# Nanobody variants against S-adenosyl-L-homocysteine hydrolase

Target, S-adenosyl-L-homocysteine hydrolase from Erythrobacteraceae (possibly a single domain): MAMLVGAAVPVHAASDYSSAEKLRKLDIMLMVTALRCRHGSQNFQRDYEKFSAAHNVTMQGAAKTLQASYATKAGAKGARRQLDTISVGMANRYGQGHPWLECAELKQVTQNLAADRDSSRLLAAADELLANSRPAKFAMKR

Starting nanobody (both chains numbered sequentially): QVQLQESGGGLVQAGGSLRLSCAASGNILGFIRIGWYRQAPGKEREFVAAIRILGKTKYADSVKGRFTISRDNAKNTVYLQMNSLKPEDTAVYYCASLTLNYWGQGTQVTVSS

In silico complex, binder last:
């Protein structure tokens, strides 16, 4: 009954990211920052490859969910544009480095995520790693 | 989905020690920045200590030298070792993921004179 409406509740979350979008953004952020960090003592390209292999099914599922969700409203070509928009935005945001994580920290995070097959932990990791800011009253001083 | 559970609070005499624990159900990998906060009756909640994934720490001035925050990644747990406790440390202590605004239920610490 609710599924018959195709209630795109996840796609209607205008003030919130869907789980699939968060997982896609996490993957891209790790890939982009791994490329950024590859020329130093904290290169984690191999760790990103292990992460990608360990969570391949989950990440492919997220990509398919996003494709289908966007295609419902915008057709296949429109869905491609939306996915490209996400990729470009993430590259712009993280291409010069993560705003508050160093390469050493990203390396350890990537190693931990690669070792952990529990996909529910990926969503919490995405929320933490993709956050721009924290409440000013409780923010940790740099 | 992520739940934080504090433990280790209690009644202790001034000068004593307590160790608080913050266990995360299902999320060690999302605790890049986790911290302890406290709220005394009639006061605003205040920062106590925080730790990052590689062990970098920050402390409020009022607890430096007395409190130590640490983490055990294998146990998905963050600790707050509280030494040389004073009556002014009496408060409900909360564990939080600062970025995610996830909070534990709080644990009472009462320091008697």
């Amino acid at each position: 009954m609710a599924m018959l409406v195709g209630a795109a509740v996840p796609v209607h979350a205008a003030s919130d990211y869907s789980s699939a979008e968060k997982l896609r953004k996490l993957d891209i952020m790790l890939m982009v920052t791994a490329l950024r960090c590859r020329h130093g003592s904290q290169n984690f390209q191999r760790d990103y490859e292990k992460f990608s292999a360990a969570h391949n099914v989950t990440m492919q599922g997220a990509a398919k969910t996003l494709q289908a969700s966007y295609a419902t409203k915008a057709g296949a070509k429109g869905a491609r544009r939306q996915l490209d928009t996400i990729s470009v935005g993430m590259a712009n945001r993280y291409g010069q480095g993560h705003p508050w994580l160093e390469c050493a920290e990203l390396k350890q995070v990537t190693q931990n995520l690669a070792a952990d097959r529990d996909s529910s932990r990926l969503l919490a990791a995405a929320d933490e790693l993709l956050a721009n800011s924290r409440p000013a009253k409780f923010a940790m001083k740099r | 989905q992520v739940q934080l559970q504090e433990s280790g609070g209690g009644l202790v005499q001034a000068g004593g020690s307590l160790r608080l624990s913050c266990a995360a159900s299902g999320n060690i990998l999302g605790f890049i920045r986790i911290g302890w906060y406290r709220q005394a009756p009639g006061k605003e909640r205040e920062f106590v200590a925080a730790i990052r994934i590689l062990g970098k720490t920050k402390y409020a001035d009022s607890v430096k030298g007395r409190f130590t925050i640490s983490r055990d990644n294998a146990k998905n747990t963050v600790y707050l070792q509280m030494n040389s406790l004073k009556p002014e440390d009496t408060a409900v202590y909360y564990c939080a993921s600062l970025t995610l605004n996830y909070w534990g239920q709080g644990t009472q610490v009462t320091v008697s004179s």

All structures and binding effects described here were predicted by computation, and none was measured experimentally.

## Leu54Gln

Leu54Gln, in CDR2, was predicted to be severely damaging. Leucine had rested against Ala104, Glu105 and Gln108 on a target helix, whereas the glutamine variant could not be placed reliably. A polar amide may be a poor substitute for leucine against the hydrocarbon portions of these residues. The starting design remained the baseline.

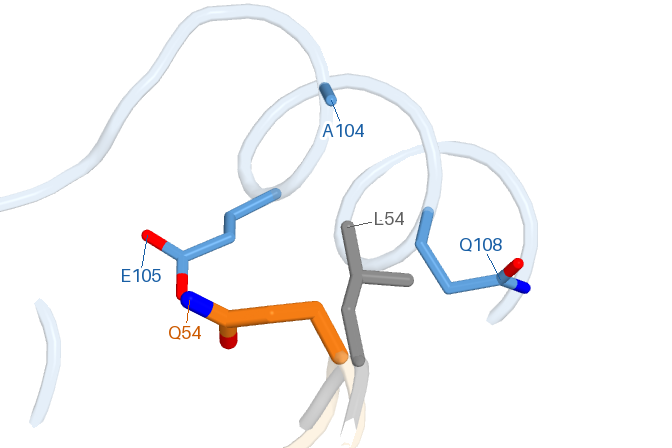
Leu54Gln overlaid on the earlier pose near target Ala104, Glu105 and Gln108, with the old side chain gray, the new one orange and target residues blue. The close-ups each come from a single predicted structure, whose polar contacts are dashed; the text goes by what most predictions agree on, which may be fewer bonds.

## Thr99Ser

The CDR3 change Thr99Ser was predicted to be helpful and became the baseline. Serine preserved threonine's packing and hydrogen bonding with target Glu128 and added a backbone hydrogen bond to it. As the pose shifted, binder Tyr102 reached Glu128, while binder Arg33 lost its backbone bond there and moved away from the like-charged target Arg134. Removing threonine's methyl group may have let the loop settle better around the glutamate.

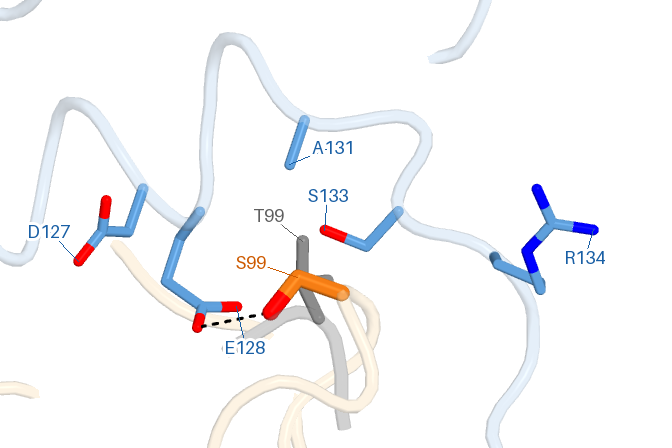
Thr99Ser beside target Asp127, Glu128 and Ala131.

## Arg52His

Arg52His, in CDR2, was predicted to be highly harmful and was dropped. Arginine had formed a salt bridge with target Glu105 and a hydrogen bond to the backbone of target Trp100. No dependable binding geometry emerged with histidine, which is shorter, mostly uncharged and probably unable to serve both partners.

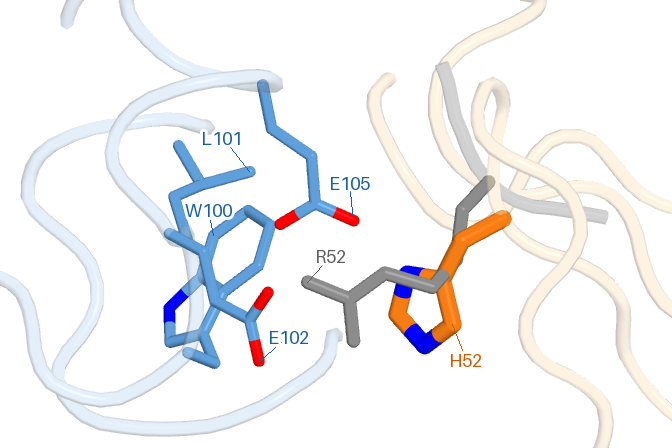
Arg52His with target Trp100, Glu102 and Glu105.

## Ser99Tyr

Ser99Tyr was predicted to be damaging, so serine stayed. Tyrosine still lay against target Glu128 but lacked serine's hydrogen bonding, and the shifted pose separated binder Tyr102 from that residue. The ring presumably held its hydroxyl too far from the backbone to take over serine's role.

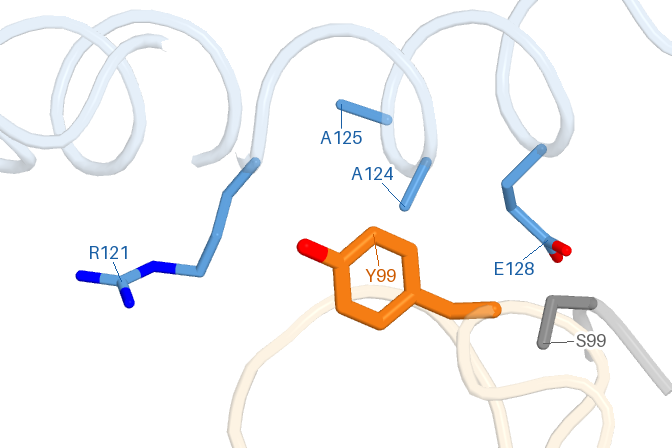
Ser99Tyr near target Ala124, Ala125 and Glu128, with the earlier binder overlaid on the new pose.

## Lys58Asn

In CDR2, Lys58Asn was predicted to be harmless, with no gain, and was not retained. Neither side chain made lasting contact with the target in this background, which probably explains why the charge was dispensable.

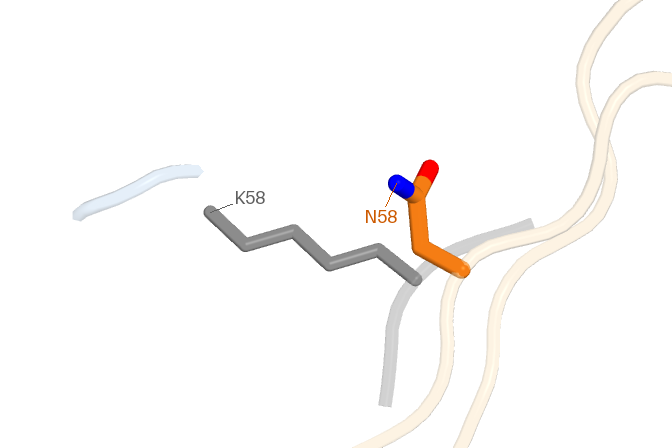
Lys58Asn, with no target residue near enough to be drawn.

## Leu29Ser, Gly30Ala and Asn101Lys

Leu29Ser and Gly30Ala in CDR1, combined with Asn101Lys in CDR3, were predicted to be advantageous, and all three entered the baseline. Asn101 had only grazed target Asp127 and Glu128, whereas lysine packed against Asp127 and formed a salt bridge with it, despite approaching the positive target Lys22.

In the shifted pose, Ser29 lightly touched target Leu113 and Ala125, where leucine had made no stable contact. Ala30 gave up glycine's backbone hydrogen bond to target Asn112 and brushed the helix around target Ala125. The salt bridge was a plausible contributor, but the benefit could be assigned only to the set.

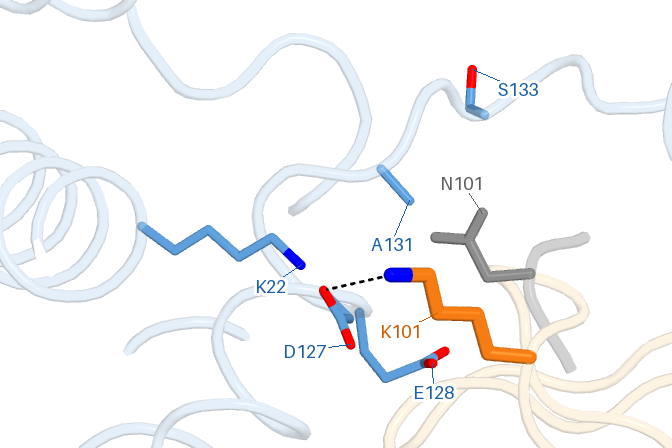
Asn101Lys with target Lys22, Asp127 and Glu128.

## Lys101Asp

Reversing the new charge with Lys101Asp was predicted to be harmful. The salt bridge to target Asp127 disappeared, and aspartate found no lasting partner, although binder Tyr37 met target Phe138 in the altered pose. Pairing with Asp127 apparently mattered more than avoiding the like charge of target Lys22. Lysine was kept.

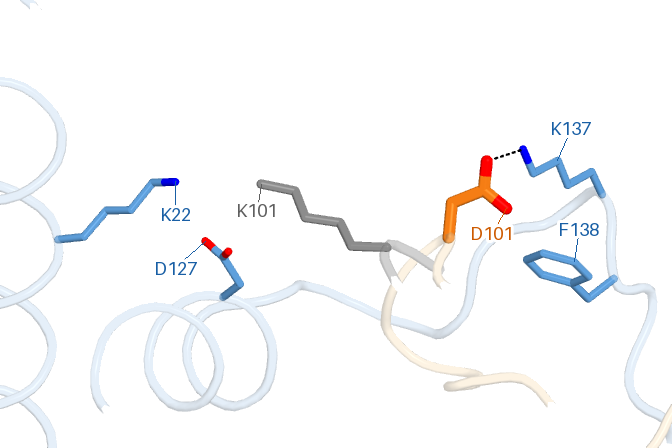
Lys101Asp near target Lys22, Asp127 and Phe138.

## Ala30Leu, Ser99Leu and Leu100Arg

Together, Ala30Leu, Ser99Leu and Leu100Arg were predicted to be damaging and were discarded. The pose moved: Leu30 packed against target Asn112, Leu113 and Arg121, and Arg100 lay on target Phe138 rather than leucine's partners, Pro135 and Ala139. Leu99 made only glancing contacts and lost the hydrogen bonding to target Glu128. That loss resembled Ser99Tyr and may have outweighed the added packing, though the changes were not separated.

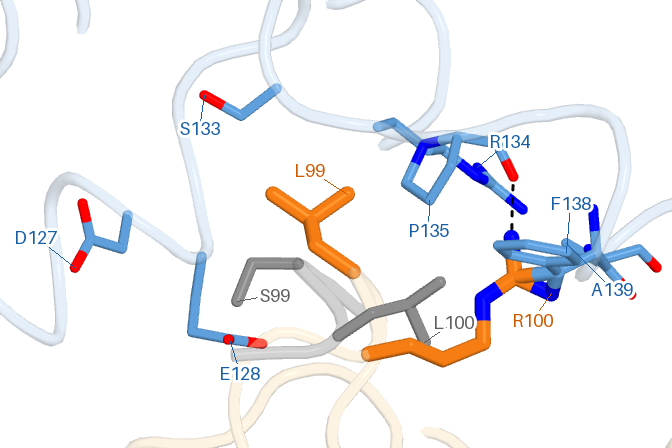
Ser99Leu and Leu100Arg near target Glu128, Pro135, Phe138 and Ala139.

## Asn27Glu, Arg52Trp and Leu54Tyr

The combination of Asn27Glu in CDR1 with Arg52Trp and Leu54Tyr was predicted to be very harmful, and the baseline stood. Asn27 had hydrogen-bonded to the backbone of target Arg121, while Arg52 and Leu54 had converged on target Glu105. The variant gave no trustworthy complex. Earlier single replacements at 52 and 54 had each been enough to do this, so little could be inferred about Glu27.

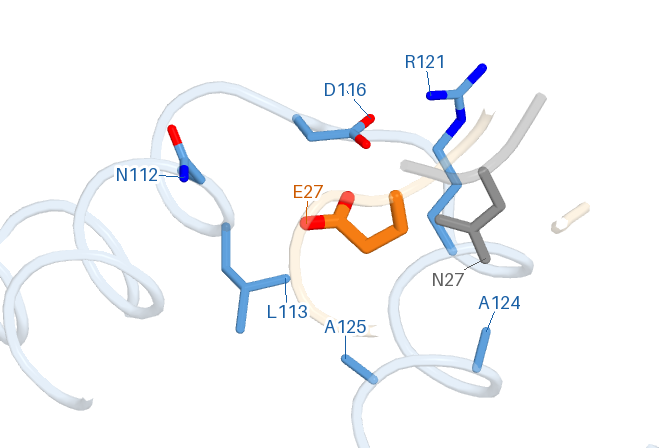
Asn27Glu near target Asn112, Asp116 and Arg121.

## Leu98Tyr

Leu98Tyr, in CDR3, was predicted to be advantageous and was carried forward. Tyrosine kept leucine's packing on target Trp100 and Ala131 and its backbone hydrogen bond to target Glu128. It also reached target Ser133 and hydrogen-bonded to the backbone of Asn132 and Ser133 in the same loop. Binder Arg33 and Tyr37 gained packing on target Trp100 and Phe138, respectively. A ring tipped with a hydroxyl seemed well matched to a site offering both nonpolar surface and accessible backbone.

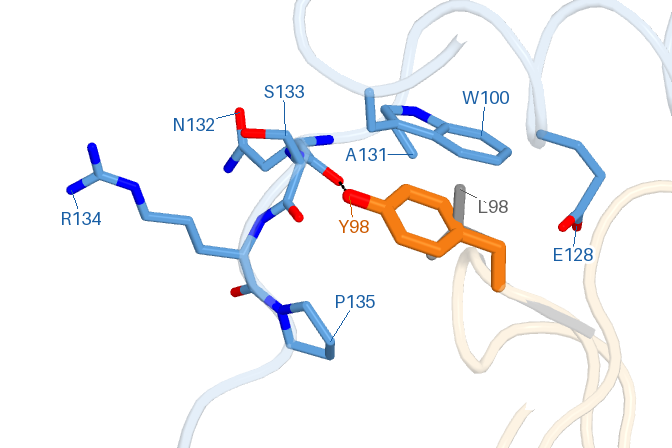
Leu98Tyr among target Trp100, Ala131, Asn132 and Ser133.

## Lys58Asn on the Tyr98 baseline

In this background, Lys58Asn was predicted to be tolerated without benefit, and lysine remained. Unlike lysine, asparagine hydrogen-bonded to the backbone of target Lys141, and binder Phe47 gained contact with target Met140. These additions near the end of the target chain apparently contributed little.

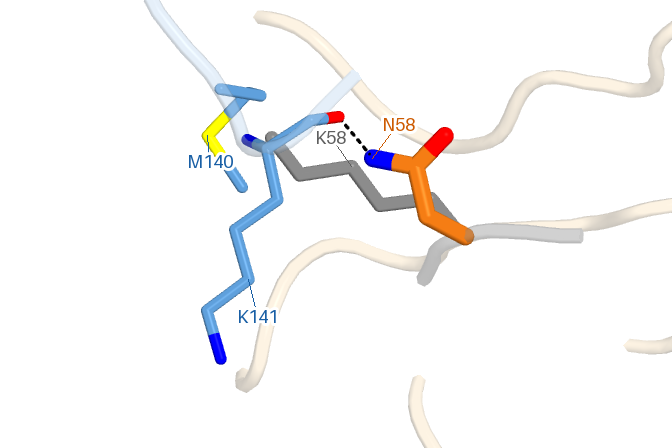
Lys58Asn beside target Met140 and Lys141.

## Ser99Asp

Ser99Asp was predicted to be severely harmful and was rejected. Serine had hydrogen-bonded to target Glu128, but with aspartate the binding arrangement became uncertain. The change probably replaced a hydrogen-bond donor with a negative charge repelled by Glu128 and the neighboring Asp127.

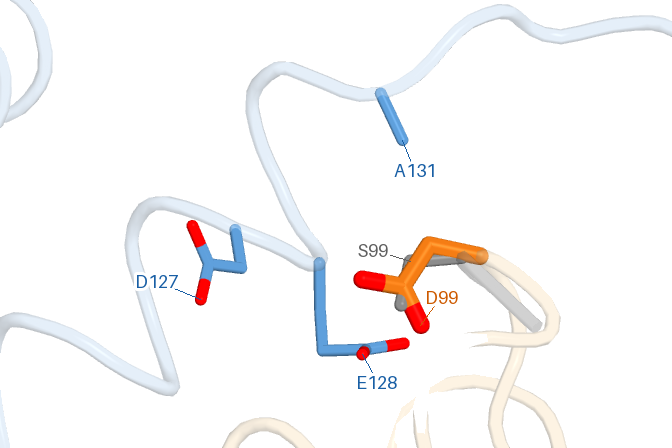
Ser99Asp overlaid on the earlier pose near target Asp127, Glu128 and Ala131.

## Ile32Pro

The CDR1 change Ile32Pro was predicted to be harmless but no better, and was not adopted. Isoleucine had packed against target Trp100, Leu101, Val109 and Leu129; proline kept Trp100 and Leu129 and added Glu128. Elsewhere, binder Val2 and Ser29 gained packing, while binder Asn27 lost its hydrogen bond and Lys56 its salt bridge to target Glu102. Proline's nonpolar ring may have covered this hydrophobic patch adequately.

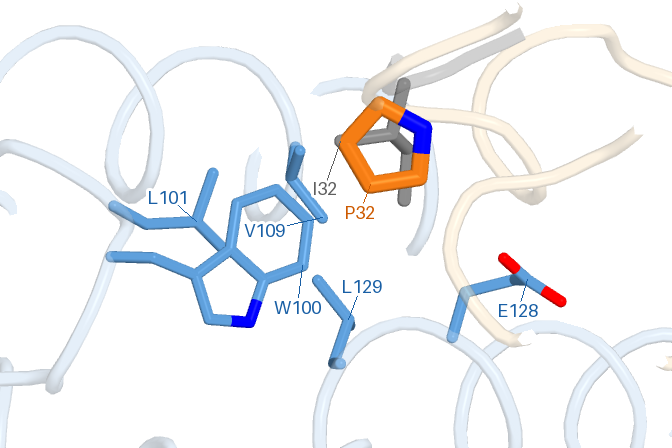
Ile32Pro against target Trp100, Leu101, Val109 and Leu129.

## Arg33Glu

Arg33Glu, also in CDR1, was predicted to be tolerated, leaving the baseline unchanged. Arginine's packing on target Trp100 gave way to a salt bridge between glutamate and target Arg134. Binder Phe31 and Lys58 gained contacts, but binder Asn27 left target Arg121. The gains and losses appeared to cancel.

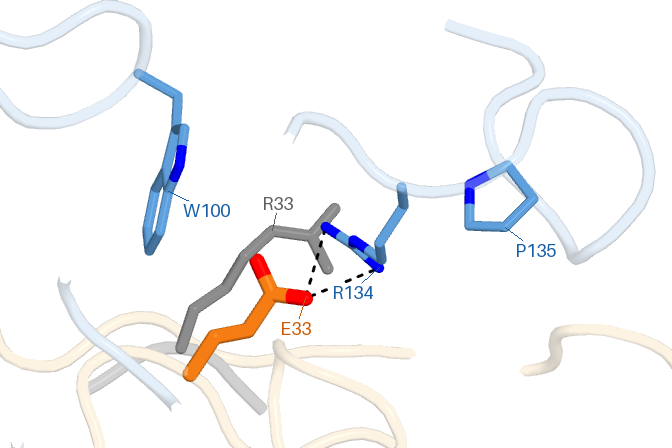
Arg33Glu with target Trp100, Arg134 and Pro135.

## Ile32Pro, Lys58Asn and Tyr98His

Combining Ile32Pro, Lys58Asn and Tyr98His was predicted to be harmless, though without advantage, and the set was not kept. Pro32 covered much of the hydrophobic patch, and Asn58 had no stable partner. His98 retained packing on target Trp100 and Ser133 and hydrogen bonds to target Glu128 and Asn132, but lost the Ala131 contact and the bond to Ser133. A smaller polar ring seemed able to do much of tyrosine's work, perhaps aided by new contacts from binder Ser29 and Ala30.

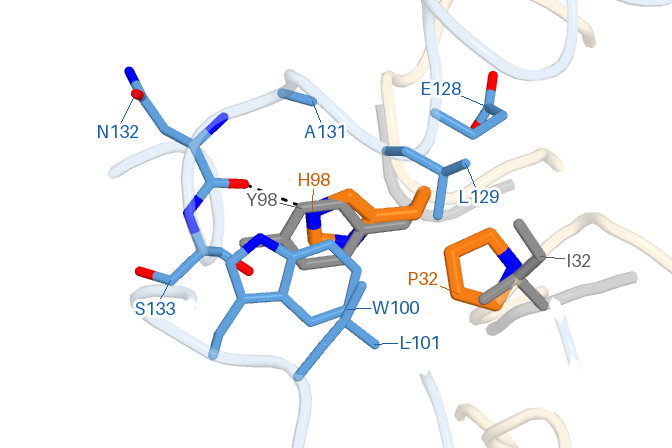
Tyr98His and Ile32Pro near target Trp100, Glu128, Leu129 and Asn132.

## Leu54Ile, Tyr98Trp and Leu100Gly

Leu54Ile, Tyr98Trp and Leu100Gly were jointly predicted to be damaging and were set aside. In the shifted pose, Ile54 kept target Ala104 and Glu105 but lost Gln108. Trp98 still packed on target Trp100 and reached Arg134, yet no longer hydrogen-bonded to target Asn132 or Ser133. Gly100 surrendered leucine's contact with target Phe138. Any of these losses could have contributed.

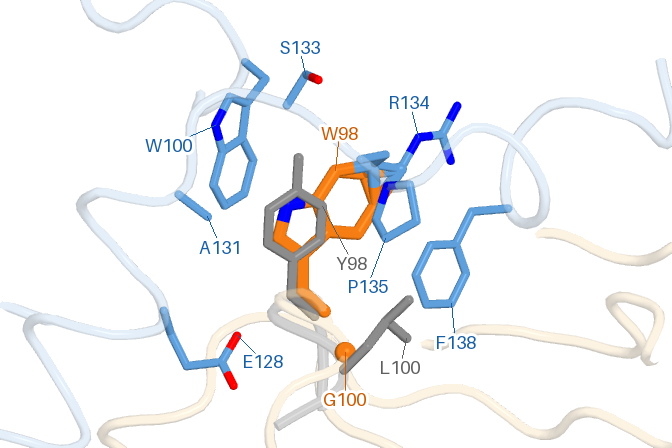
Tyr98Trp and Leu100Gly near target Trp100, Ser133, Arg134 and Phe138.

## Asn27Trp, Ile28Glu and Ser29Arg

The adjacent CDR1 changes Asn27Trp, Ile28Glu and Ser29Arg were predicted to be highly damaging and were not retained. Asn27 and Ser29 had hydrogen-bonded to the backbone of target Arg121 and Ala125, respectively, while Ile28 had merely skimmed target Asn112. The variant had no well-defined placement. Bulky residues may have crowded this close approach to the helix, but no individual cause was established.

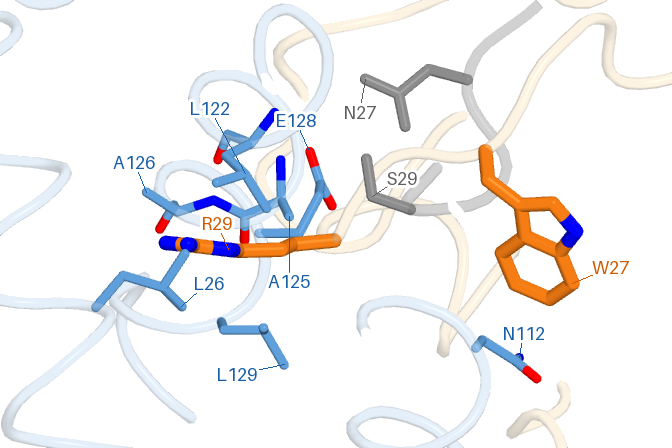
Ser29Arg and Asn27Trp overlaid on the earlier pose near target Asn112, Ala125 and Leu129.

## Arg33Leu, Ser97Glu and Tyr98Asp

Arg33Leu with the CDR3 changes Ser97Glu and Tyr98Asp was predicted to be very harmful, and the baseline was kept. Arg33 and Tyr98 had packed on target Trp100, and Ser97 had hydrogen-bonded to target Glu128. No credible complex was obtained for the variant. Because position 33 had already accepted glutamate, the likelier causes were the new acids near Glu128 and the missing tyrosine ring.

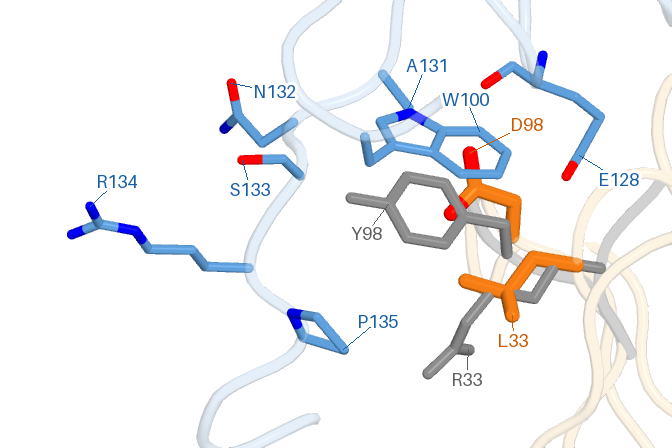
Tyr98Asp and Arg33Leu overlaid on the earlier pose near target Trp100, Glu128 and Arg134.

## Final design and target preferences

The best design carried Leu29Ser, Gly30Ala, Leu98Tyr, Thr99Ser and Asn101Lys. It was predicted to be a large improvement on the start, with a confidently modelled interface.

Final sequence: QVQLQESGGGLVQAGGSLRLSCAASGNISAFIRIGWYRQAPGKEREFVAAIRILGKTKYADSVKGRFTISRDNAKNTVYLQMNSLKPEDTAVYYCASYSLKYWGQGTQVTVSS

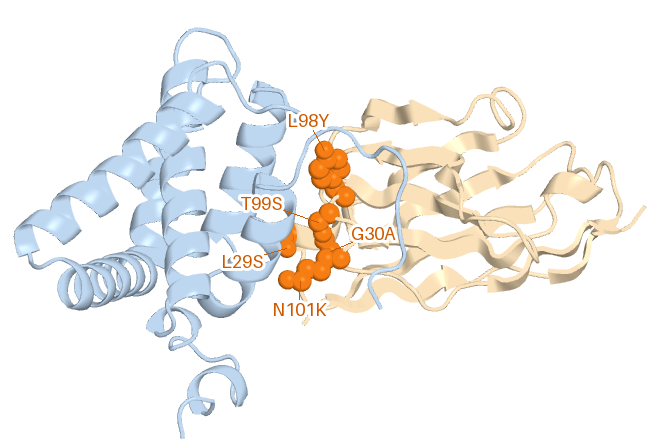
The final complex, with the target pale blue, the binder pale orange and side chains that differ from the start as orange spheres.

The predictions favored a CDR3 that complemented target Asp127 and Glu128. This meant a small hydroxyl side chain at binder position 99, supported by Ser97, and a positive charge at 101. At 98 they favored a polar aromatic, particularly tyrosine, able to span target Trp100 and the backbone of Asn132 and Ser133. In CDR2, they favored arginine at 52 to pair with target Glu105 and leucine at 54 to pack against the same helix.

In CDR1, small polar residues at 27 and 29 and a nonpolar residue at 32 suited the modelled interface, although the evidence for 27 and 29 came only from combined changes. Positions 32, 33 and 58 accepted the single changes tried without predicted gain. The predictions argued against acids at 99 or 101, large side chains at 99, histidine at 52 and glutamine at 54, and more tentatively against acids at 97 and 98 or bulk at 27 and 29.